# Ketosteroid isomerase-related protein: worked problems in antibody design

The target is the ketosteroid isomerase-related protein from Nitratireductor, possibly one domain of it: MSQLETRSLVERFLTALNAADWDAATTLVAEDAAIDLPGEERVIGADKLHWYLGQTGRQYRFHVSDLEILVSESGVRAAAEFTLTRNYVDSSDLPEQIRGQSVALQGAIMFEVDDGKITRMTRYERPAE

The starting antibody, heavy and light variable domains: VH: EVQLVESGGGVVQPGGSLRLSCAASGFTFSDYFMSWIRQAPGKGLEWVSGIEDDGNFAYYRDSVKGRFTISRDNSRKTLYLQMNSLRAEDTAVYYCARLPDLKISDGNTAYWGQGTTVTVSS VL: DIVMTQTPLSLPVTPGEPASISCRSNQDLSRGRPYSSLEWYLQKPGQSPRLLIYKASDRASGVPDRFSGSGAGTDFTLRISRVEAEDVGVYYCMQQYFLPLTFGQGTKVDIK

Everything here is computed, not measured: the structures are models, and each ranking is a prediction of binding drawn from a model's own score for the interface. Residues are numbered sequentially along each chain.

## 1. Light G32F

**Problem.** Light G32 sits in CDR-L1 and has no side chain. What does the change G32F do?

**Solution.** The design ranks far higher than the start in the prediction and becomes the current lead. G32 has no steady contact with the target, whereas F32 packs against the target's Y52, Q55 and T56. Light F98 also gains packing on W51, while light R33 gives up its packing on Q59. The likely reason is that a large aromatic side chain now covers target surface that glycine left bare. This is the only change, so the predicted gain belongs to it.

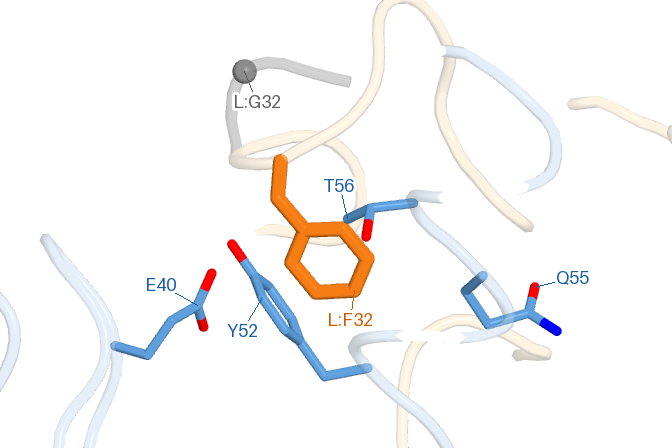
Light G32F, with the old residue in gray, the new side chain in orange and the target's E40, Y52, Q55 and T56 in blue. Only one of the repeated predictions is pictured each time, with dashes for its possible hydrogen bonds; the text counts only contacts that most of the models share.

## 2. Heavy Y59W + light F98L

**Problem.** Heavy Y59 is in CDR-H2 and light F98 in CDR-L3. One aromatic residue becomes a larger one, and the other becomes aliphatic. How does the pair fare?

**Solution.** It comes out far behind in the prediction, and the current lead stays. In the lead, Y59 packs on the target's D47 and W51 and hydrogen-bonds to H50, while F98 packs on L37, K48, W51 and Y52. For the new pair, the model cannot settle on a reliable placement, so there are no new contacts to compare. The contacts cannot say which change does the damage.

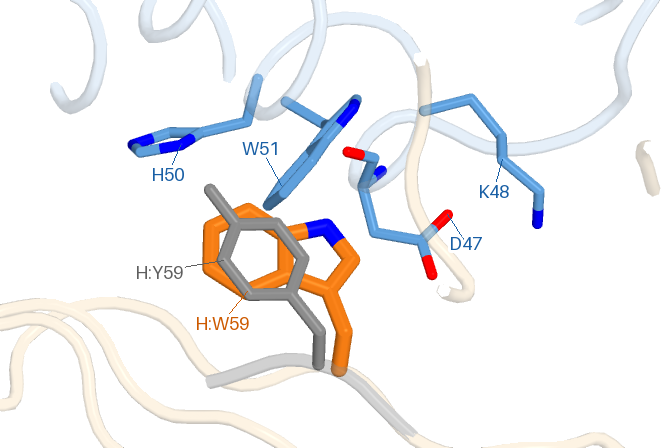
Heavy Y59W laid onto the earlier design's pose, with the target's D47, K48, H50 and W51.

## 3. Heavy D101H + light Y35E

**Problem.** Heavy D101 lies in CDR-H3 and light Y35 in CDR-L1. The first change removes a negative charge, and the second adds one. What follows?

**Solution.** The predicted effect is negative, and the current lead is kept. D101 forms a salt bridge with the target's R58, but H101 only packs on it. Light Y35 has just a marginal contact with Q59, and E35 does little more, grazing Q59 and D93. Light K55 gains a salt bridge with D93, yet the design still ranks lower. Losing the full negative charge opposite R58 probably contributes, though the two changes are not separated.

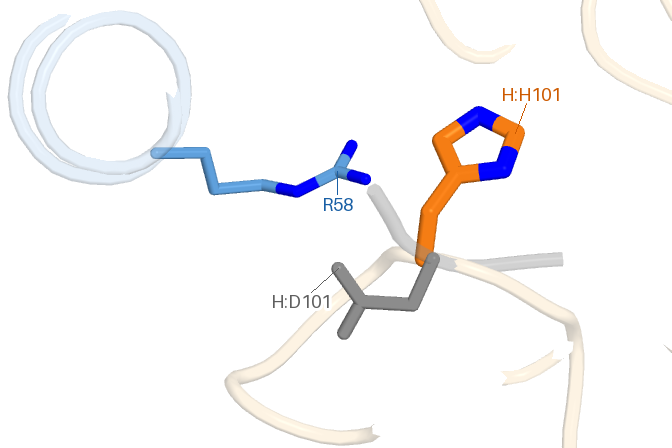
Heavy D101H beside the target's R58.

## 4. Heavy N108K

**Problem.** Heavy N108 is in CDR-H3. Does a positive charge there help?

**Solution.** The prediction barely moves: the design ranks level with the current lead, which stays in place. N108 has no steady contact, and K108 comes only marginally near the target's D93. Light K55 forms a salt bridge with D93 in this model. A charge with so slight a contact probably adds little.

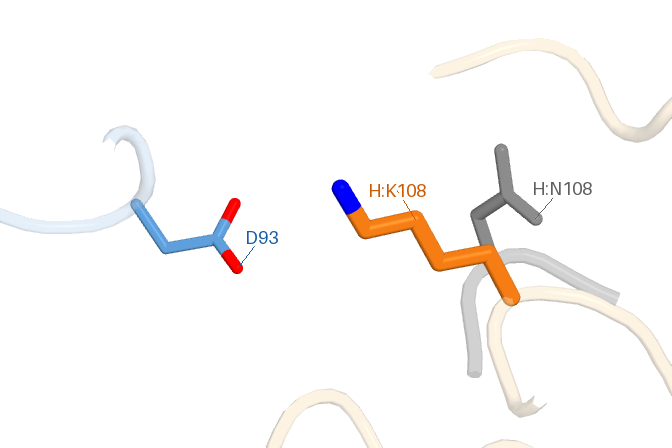
Heavy N108K and the target's D93.

## 5. Light P34L + light L99I

**Problem.** Light P34 sits in CDR-L1 and light L99 in CDR-L3. Both changes keep the side chains nonpolar. Does reshaping them matter?

**Solution.** The design comes out ahead in the prediction, and both changes are carried forward in a new current lead. P34 packs on the target's Q59, L94, P95 and I98; L34 keeps all of these but L94. I99 holds K48 and W51, as L99 does, and adds D47. Around them, light F32 reaches Q59 and Y60, and light R31 swaps its contacts with G39 for packing on Q55. Heavy K65 no longer sits close to the like-charged K48. Nonpolar side chains appear to suit both places, but the gain belongs to the pair.

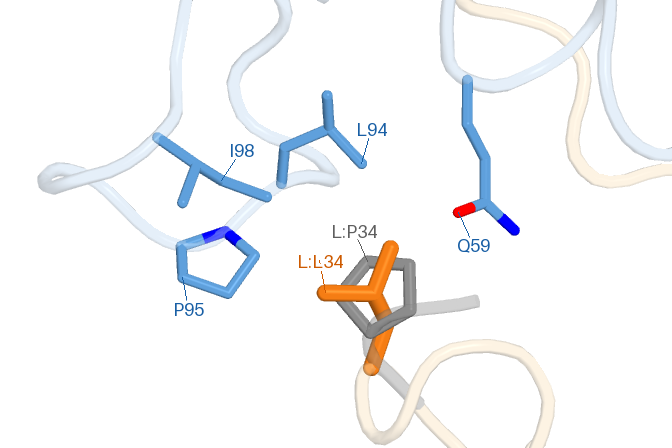
Light P34L with the target's Q59, L94, P95 and I98.

## 6. Heavy Y59L + light F32L

**Problem.** Heavy Y59 (CDR-H2) and light F32 (CDR-L1) both become leucine. Can an aliphatic side chain replace each ring?

**Solution.** This design ranks lower, so the current lead remains. Y59 packs on the target's D47 and W51 and hydrogen-bonds to H50; L59 retains only W51. F32 packs on Y52, T56, Q59 and Y60; L32 retains only Y52. Light F98 also loses K48 and W51, while light R31 regains G39 and E40. Leucine, smaller and without a ring, seems to cover less here, though the share of each change is unknown.

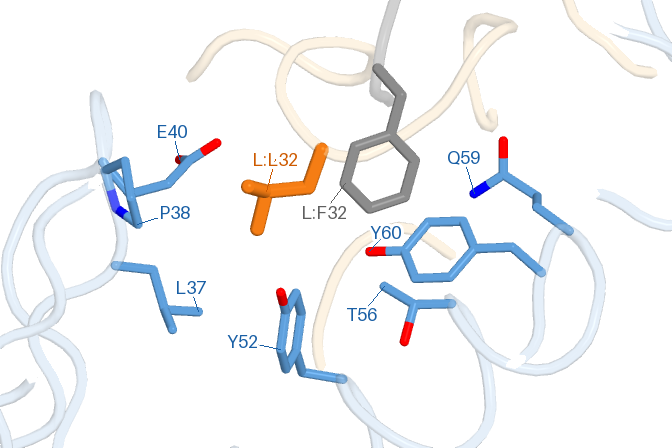
Light F32L among the target's L37, P38, E40, Y52, T56, Q59 and Y60.

## 7. Light L34E + light F98Y

**Problem.** Light L34 (CDR-L1) becomes acidic, and light F98 (CDR-L3) gains a hydroxyl. Do these polar groups pay?

**Solution.** There is no real predicted difference, and the current lead is retained. L34 packs on the target's Q59, P95 and I98. E34 keeps P95 and I98, adds packing and a hydrogen bond to Y88, and bonds to Q59 through its own backbone. Y98 keeps every contact of F98, with V43, K48, W51 and Y52. Light F32, however, loses Q59 and Y60. The gains and losses may offset each other.

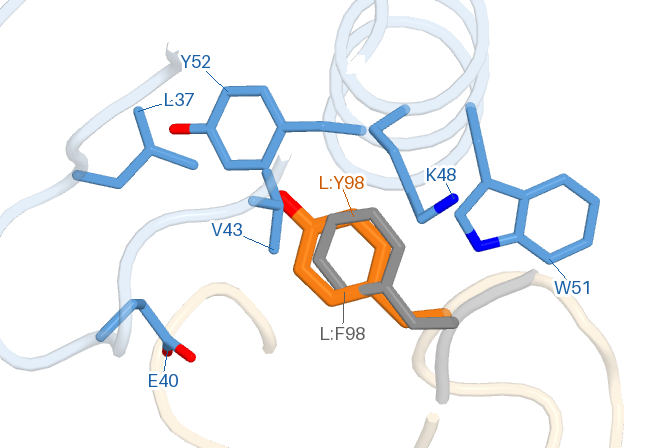
Light F98Y with the target's L37, E40, V43, K48, W51 and Y52.

## 8. Heavy N56R + light F98L

**Problem.** Heavy N56 is in CDR-H2, light F98 in CDR-L3. One change adds a positive charge, the other removes a ring. Where does the design land?

**Solution.** It lands level with the current lead in the prediction and is not carried forward. N56 only grazes the target's D23, while R56 packs on it and forms a salt bridge. L98 keeps V43 and K48 but loses W51 and Y52. The new charge pair may be making up for the lost aromatic packing, but the paired changes cannot show this.

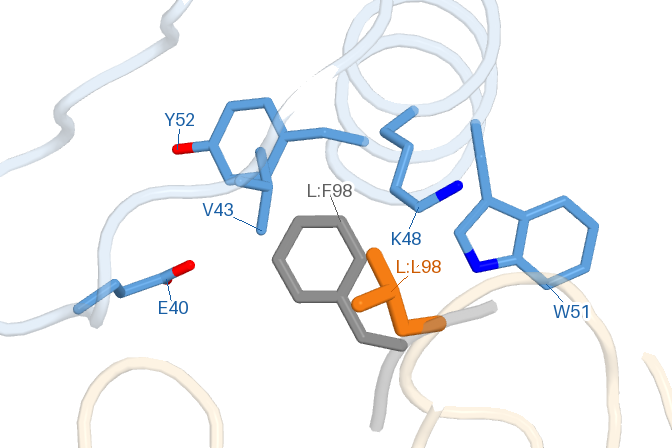
Light F98L with the target's E40, V43, K48, W51 and Y52.

## 9. Heavy F57N + heavy Y59N

**Problem.** Heavy F57 and Y59, both in CDR-H2, become asparagine. Can small polar side chains do their work?

**Solution.** The design falls far behind in the prediction, and the current lead stands. F57 packs on the target's D47 and H50; N57 contacts H50 and hydrogen-bonds to both D23 and H50. Y59 packs on D47 and W51 and bonds to H50, but N59 merely grazes D47 and W51. The salt bridge from heavy K65 to D47 also goes. New hydrogen bonds apparently do not repay the loss of two aromatic side chains.

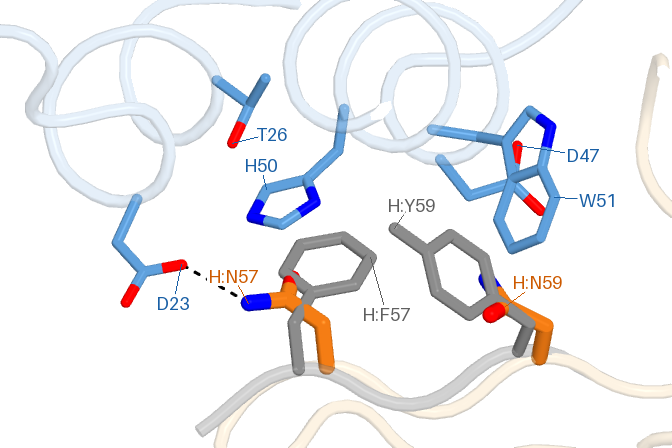
Heavy F57N and Y59N with the target's D23, T26, D47, H50 and W51.

## 10. Light R33I + light F98Y

**Problem.** Light R33 (CDR-L1) gives up its charge, and light F98 (CDR-L3) again becomes tyrosine. What is the result this time?

**Solution.** The predicted effect is positive, and both changes enter the new current lead. R33 has no steady contact, while I33 packs on the target's Q55. Y98 keeps V43, K48 and W51, loses Y52, and hydrogen-bonds to the backbone of K48. Light R31 moves from Q55 to G39 and E40. Exchanging an idle charge for a nonpolar contact is a plausible source of the gain. F98Y came without a gain beside L34E, but no design tests either change alone.

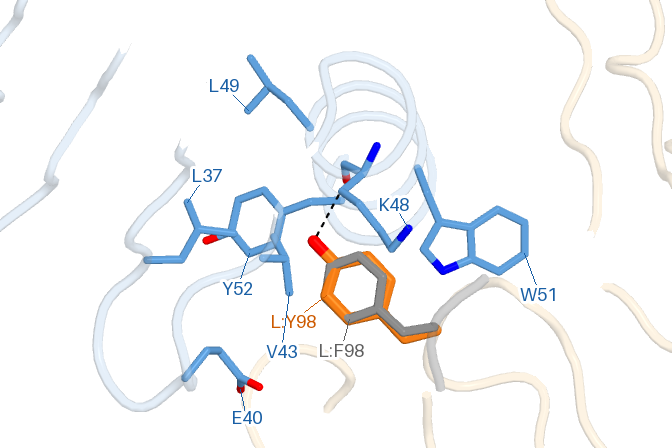
Light F98Y with the target's L37, E40, V43, K48, L49, W51 and Y52.

## 11. Heavy L102Q + light Y35F

**Problem.** Heavy L102 is in CDR-H3 and light Y35 in CDR-L1. One change adds polarity, and the other removes a hydroxyl. Does either shift the balance?

**Solution.** Together they leave the prediction about where it was, and the current lead stays. L102 packs on the target's D93; Q102 hydrogen-bonds to it instead. Y35 only grazes D93 and L94, while F35 packs on Q59 and D93. Against that, light Y97 loses its hydrogen bond to E40, and light R31 its packing on G39. Gains and losses again look roughly balanced.

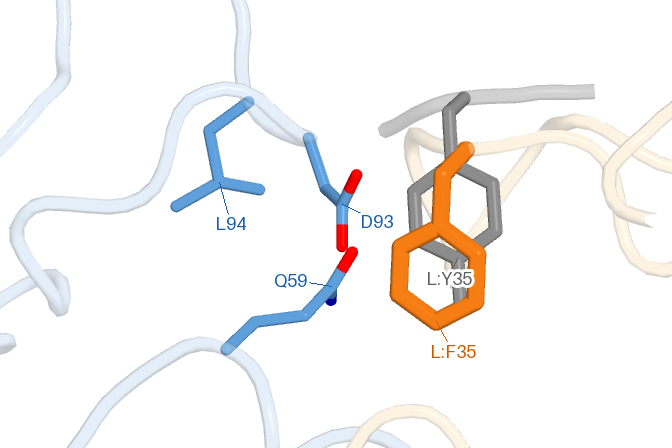
Light Y35F with the target's Q59, D93 and L94.

## 12. Heavy Y59K + light I33L

**Problem.** Heavy Y59 (CDR-H2) becomes a long, charged residue, and light I33 (CDR-L1) becomes its isomer. How does this rank?

**Solution.** Far lower in the prediction, leaving the current lead in place. K59 keeps the hydrogen bond to the target's H50 and the packing on W51, but loses D47. L33 keeps Q55 and adds Q59. Elsewhere, heavy L102 and light K55 lose packing on D93, and light Y98 loses its bond to the backbone of K48. The ring at 59 probably matters more than the hydrogen bond, since that bond survives here.

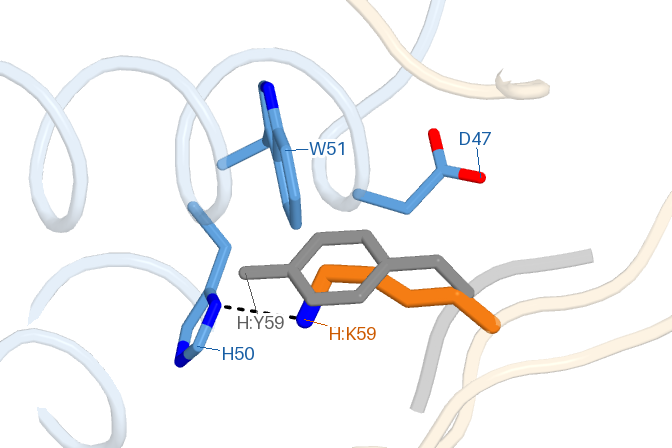
Heavy Y59K with the target's D47, H50 and W51.

## 13. Heavy Y59F + heavy L102I

**Problem.** Heavy Y59 (CDR-H2) loses only its hydroxyl, and heavy L102 (CDR-H3) becomes its isomer. Is anything lost?

**Solution.** Nothing clear: the design ranks about equal to the current lead, which is kept. F59 packs on the target's D47, H50 and W51, so the hydrogen bond to H50 goes but the packing stays. I102 keeps D93 and adds R58. Light R31 gains a salt bridge with E40. This fits the idea that the ring is the important part of Y59.

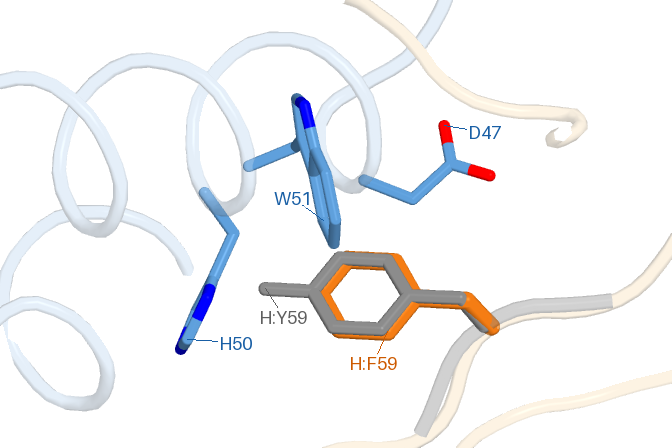
Heavy Y59F with the target's D47, H50 and W51.

## 14. Light K55S + light L101I

**Problem.** Light K55 (CDR-L2) becomes small and neutral, and light L101 (CDR-L3) becomes isoleucine. What does the pair do?

**Solution.** It comes out behind in the prediction, and the current lead is unchanged. K55 packs on the target's D93 and forms a salt bridge with it; S55 makes no steady contact. L101 packs on W51, which I101 only grazes. The whole pose shifts, which blurs the comparison. Losing the positive charge opposite D93 is a likely factor, not an isolated one.

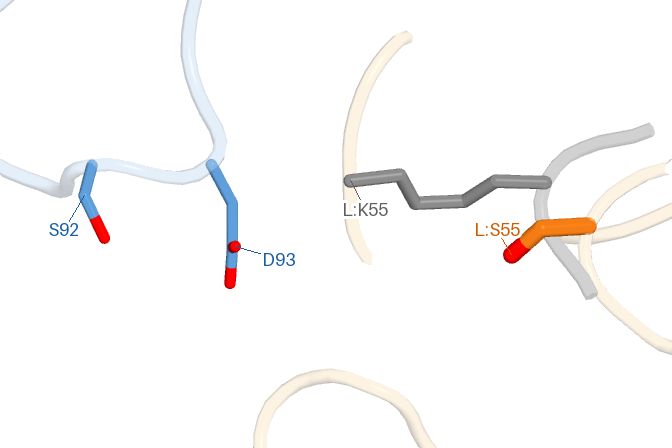
Light K55S with the target's S92 and D93.

## The best design

The best design is the one from problem 10, predicted to rank far above the start. It carries light G32F, R33I, P34L, F98Y and L99I: VH: EVQLVESGGGVVQPGGSLRLSCAASGFTFSDYFMSWIRQAPGKGLEWVSGIEDDGNFAYYRDSVKGRFTISRDNSRKTLYLQMNSLRAEDTAVYYCARLPDLKISDGNTAYWGQGTTVTVSS VL: DIVMTQTPLSLPVTPGEPASISCRSNQDLSRFILYSSLEWYLQKPGQSPRLLIYKASDRASGVPDRFSGSGAGTDFTLRISRVEAEDVGVYYCMQQYYIPLTFGQGTKVDIK

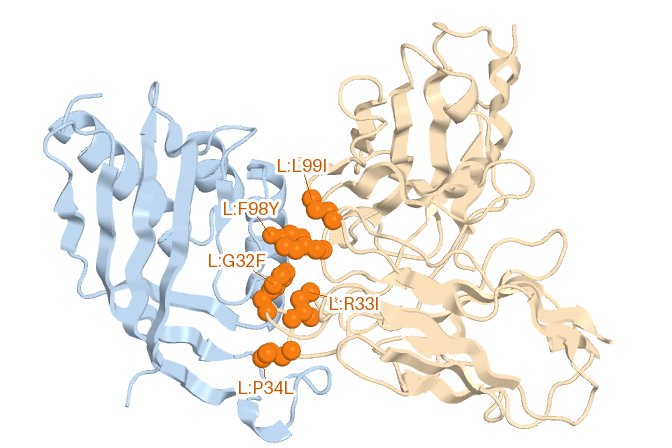
The whole final complex, with the target in pale blue, the binder in pale orange and the side chains that differ from the start as orange spheres.

## What this target wants from a binder

The predictions favor an aromatic side chain at light 32, the one gain here that a single change isolates. Leucine there came with a lower rank, alongside a change at heavy 59.

At heavy 59 they favor tyrosine or phenylalanine, against the target's D47, H50 and W51. Tryptophan, leucine, asparagine and lysine all came in designs that ranked lower, though always with a second change. Heavy F57 is best left aromatic too, on the thinner evidence of one paired design.

Nonpolar residues suit light 33, 34 and 99, although glutamate at 34 held level in one pair. Light 98 accepts tyrosine or phenylalanine; leucine there gave mixed results.

Charges should oppose the target's own: heavy D101 facing R58, light K55 facing D93 and heavy K65 facing D47. Designs that lost the first or second ranked lower, again with other changes present. Extra charge at the edge, as at heavy 108, brought no predicted gain.

What to avoid, then, is trading aromatic packing for small polar groups, or removing a charge that already has a partner.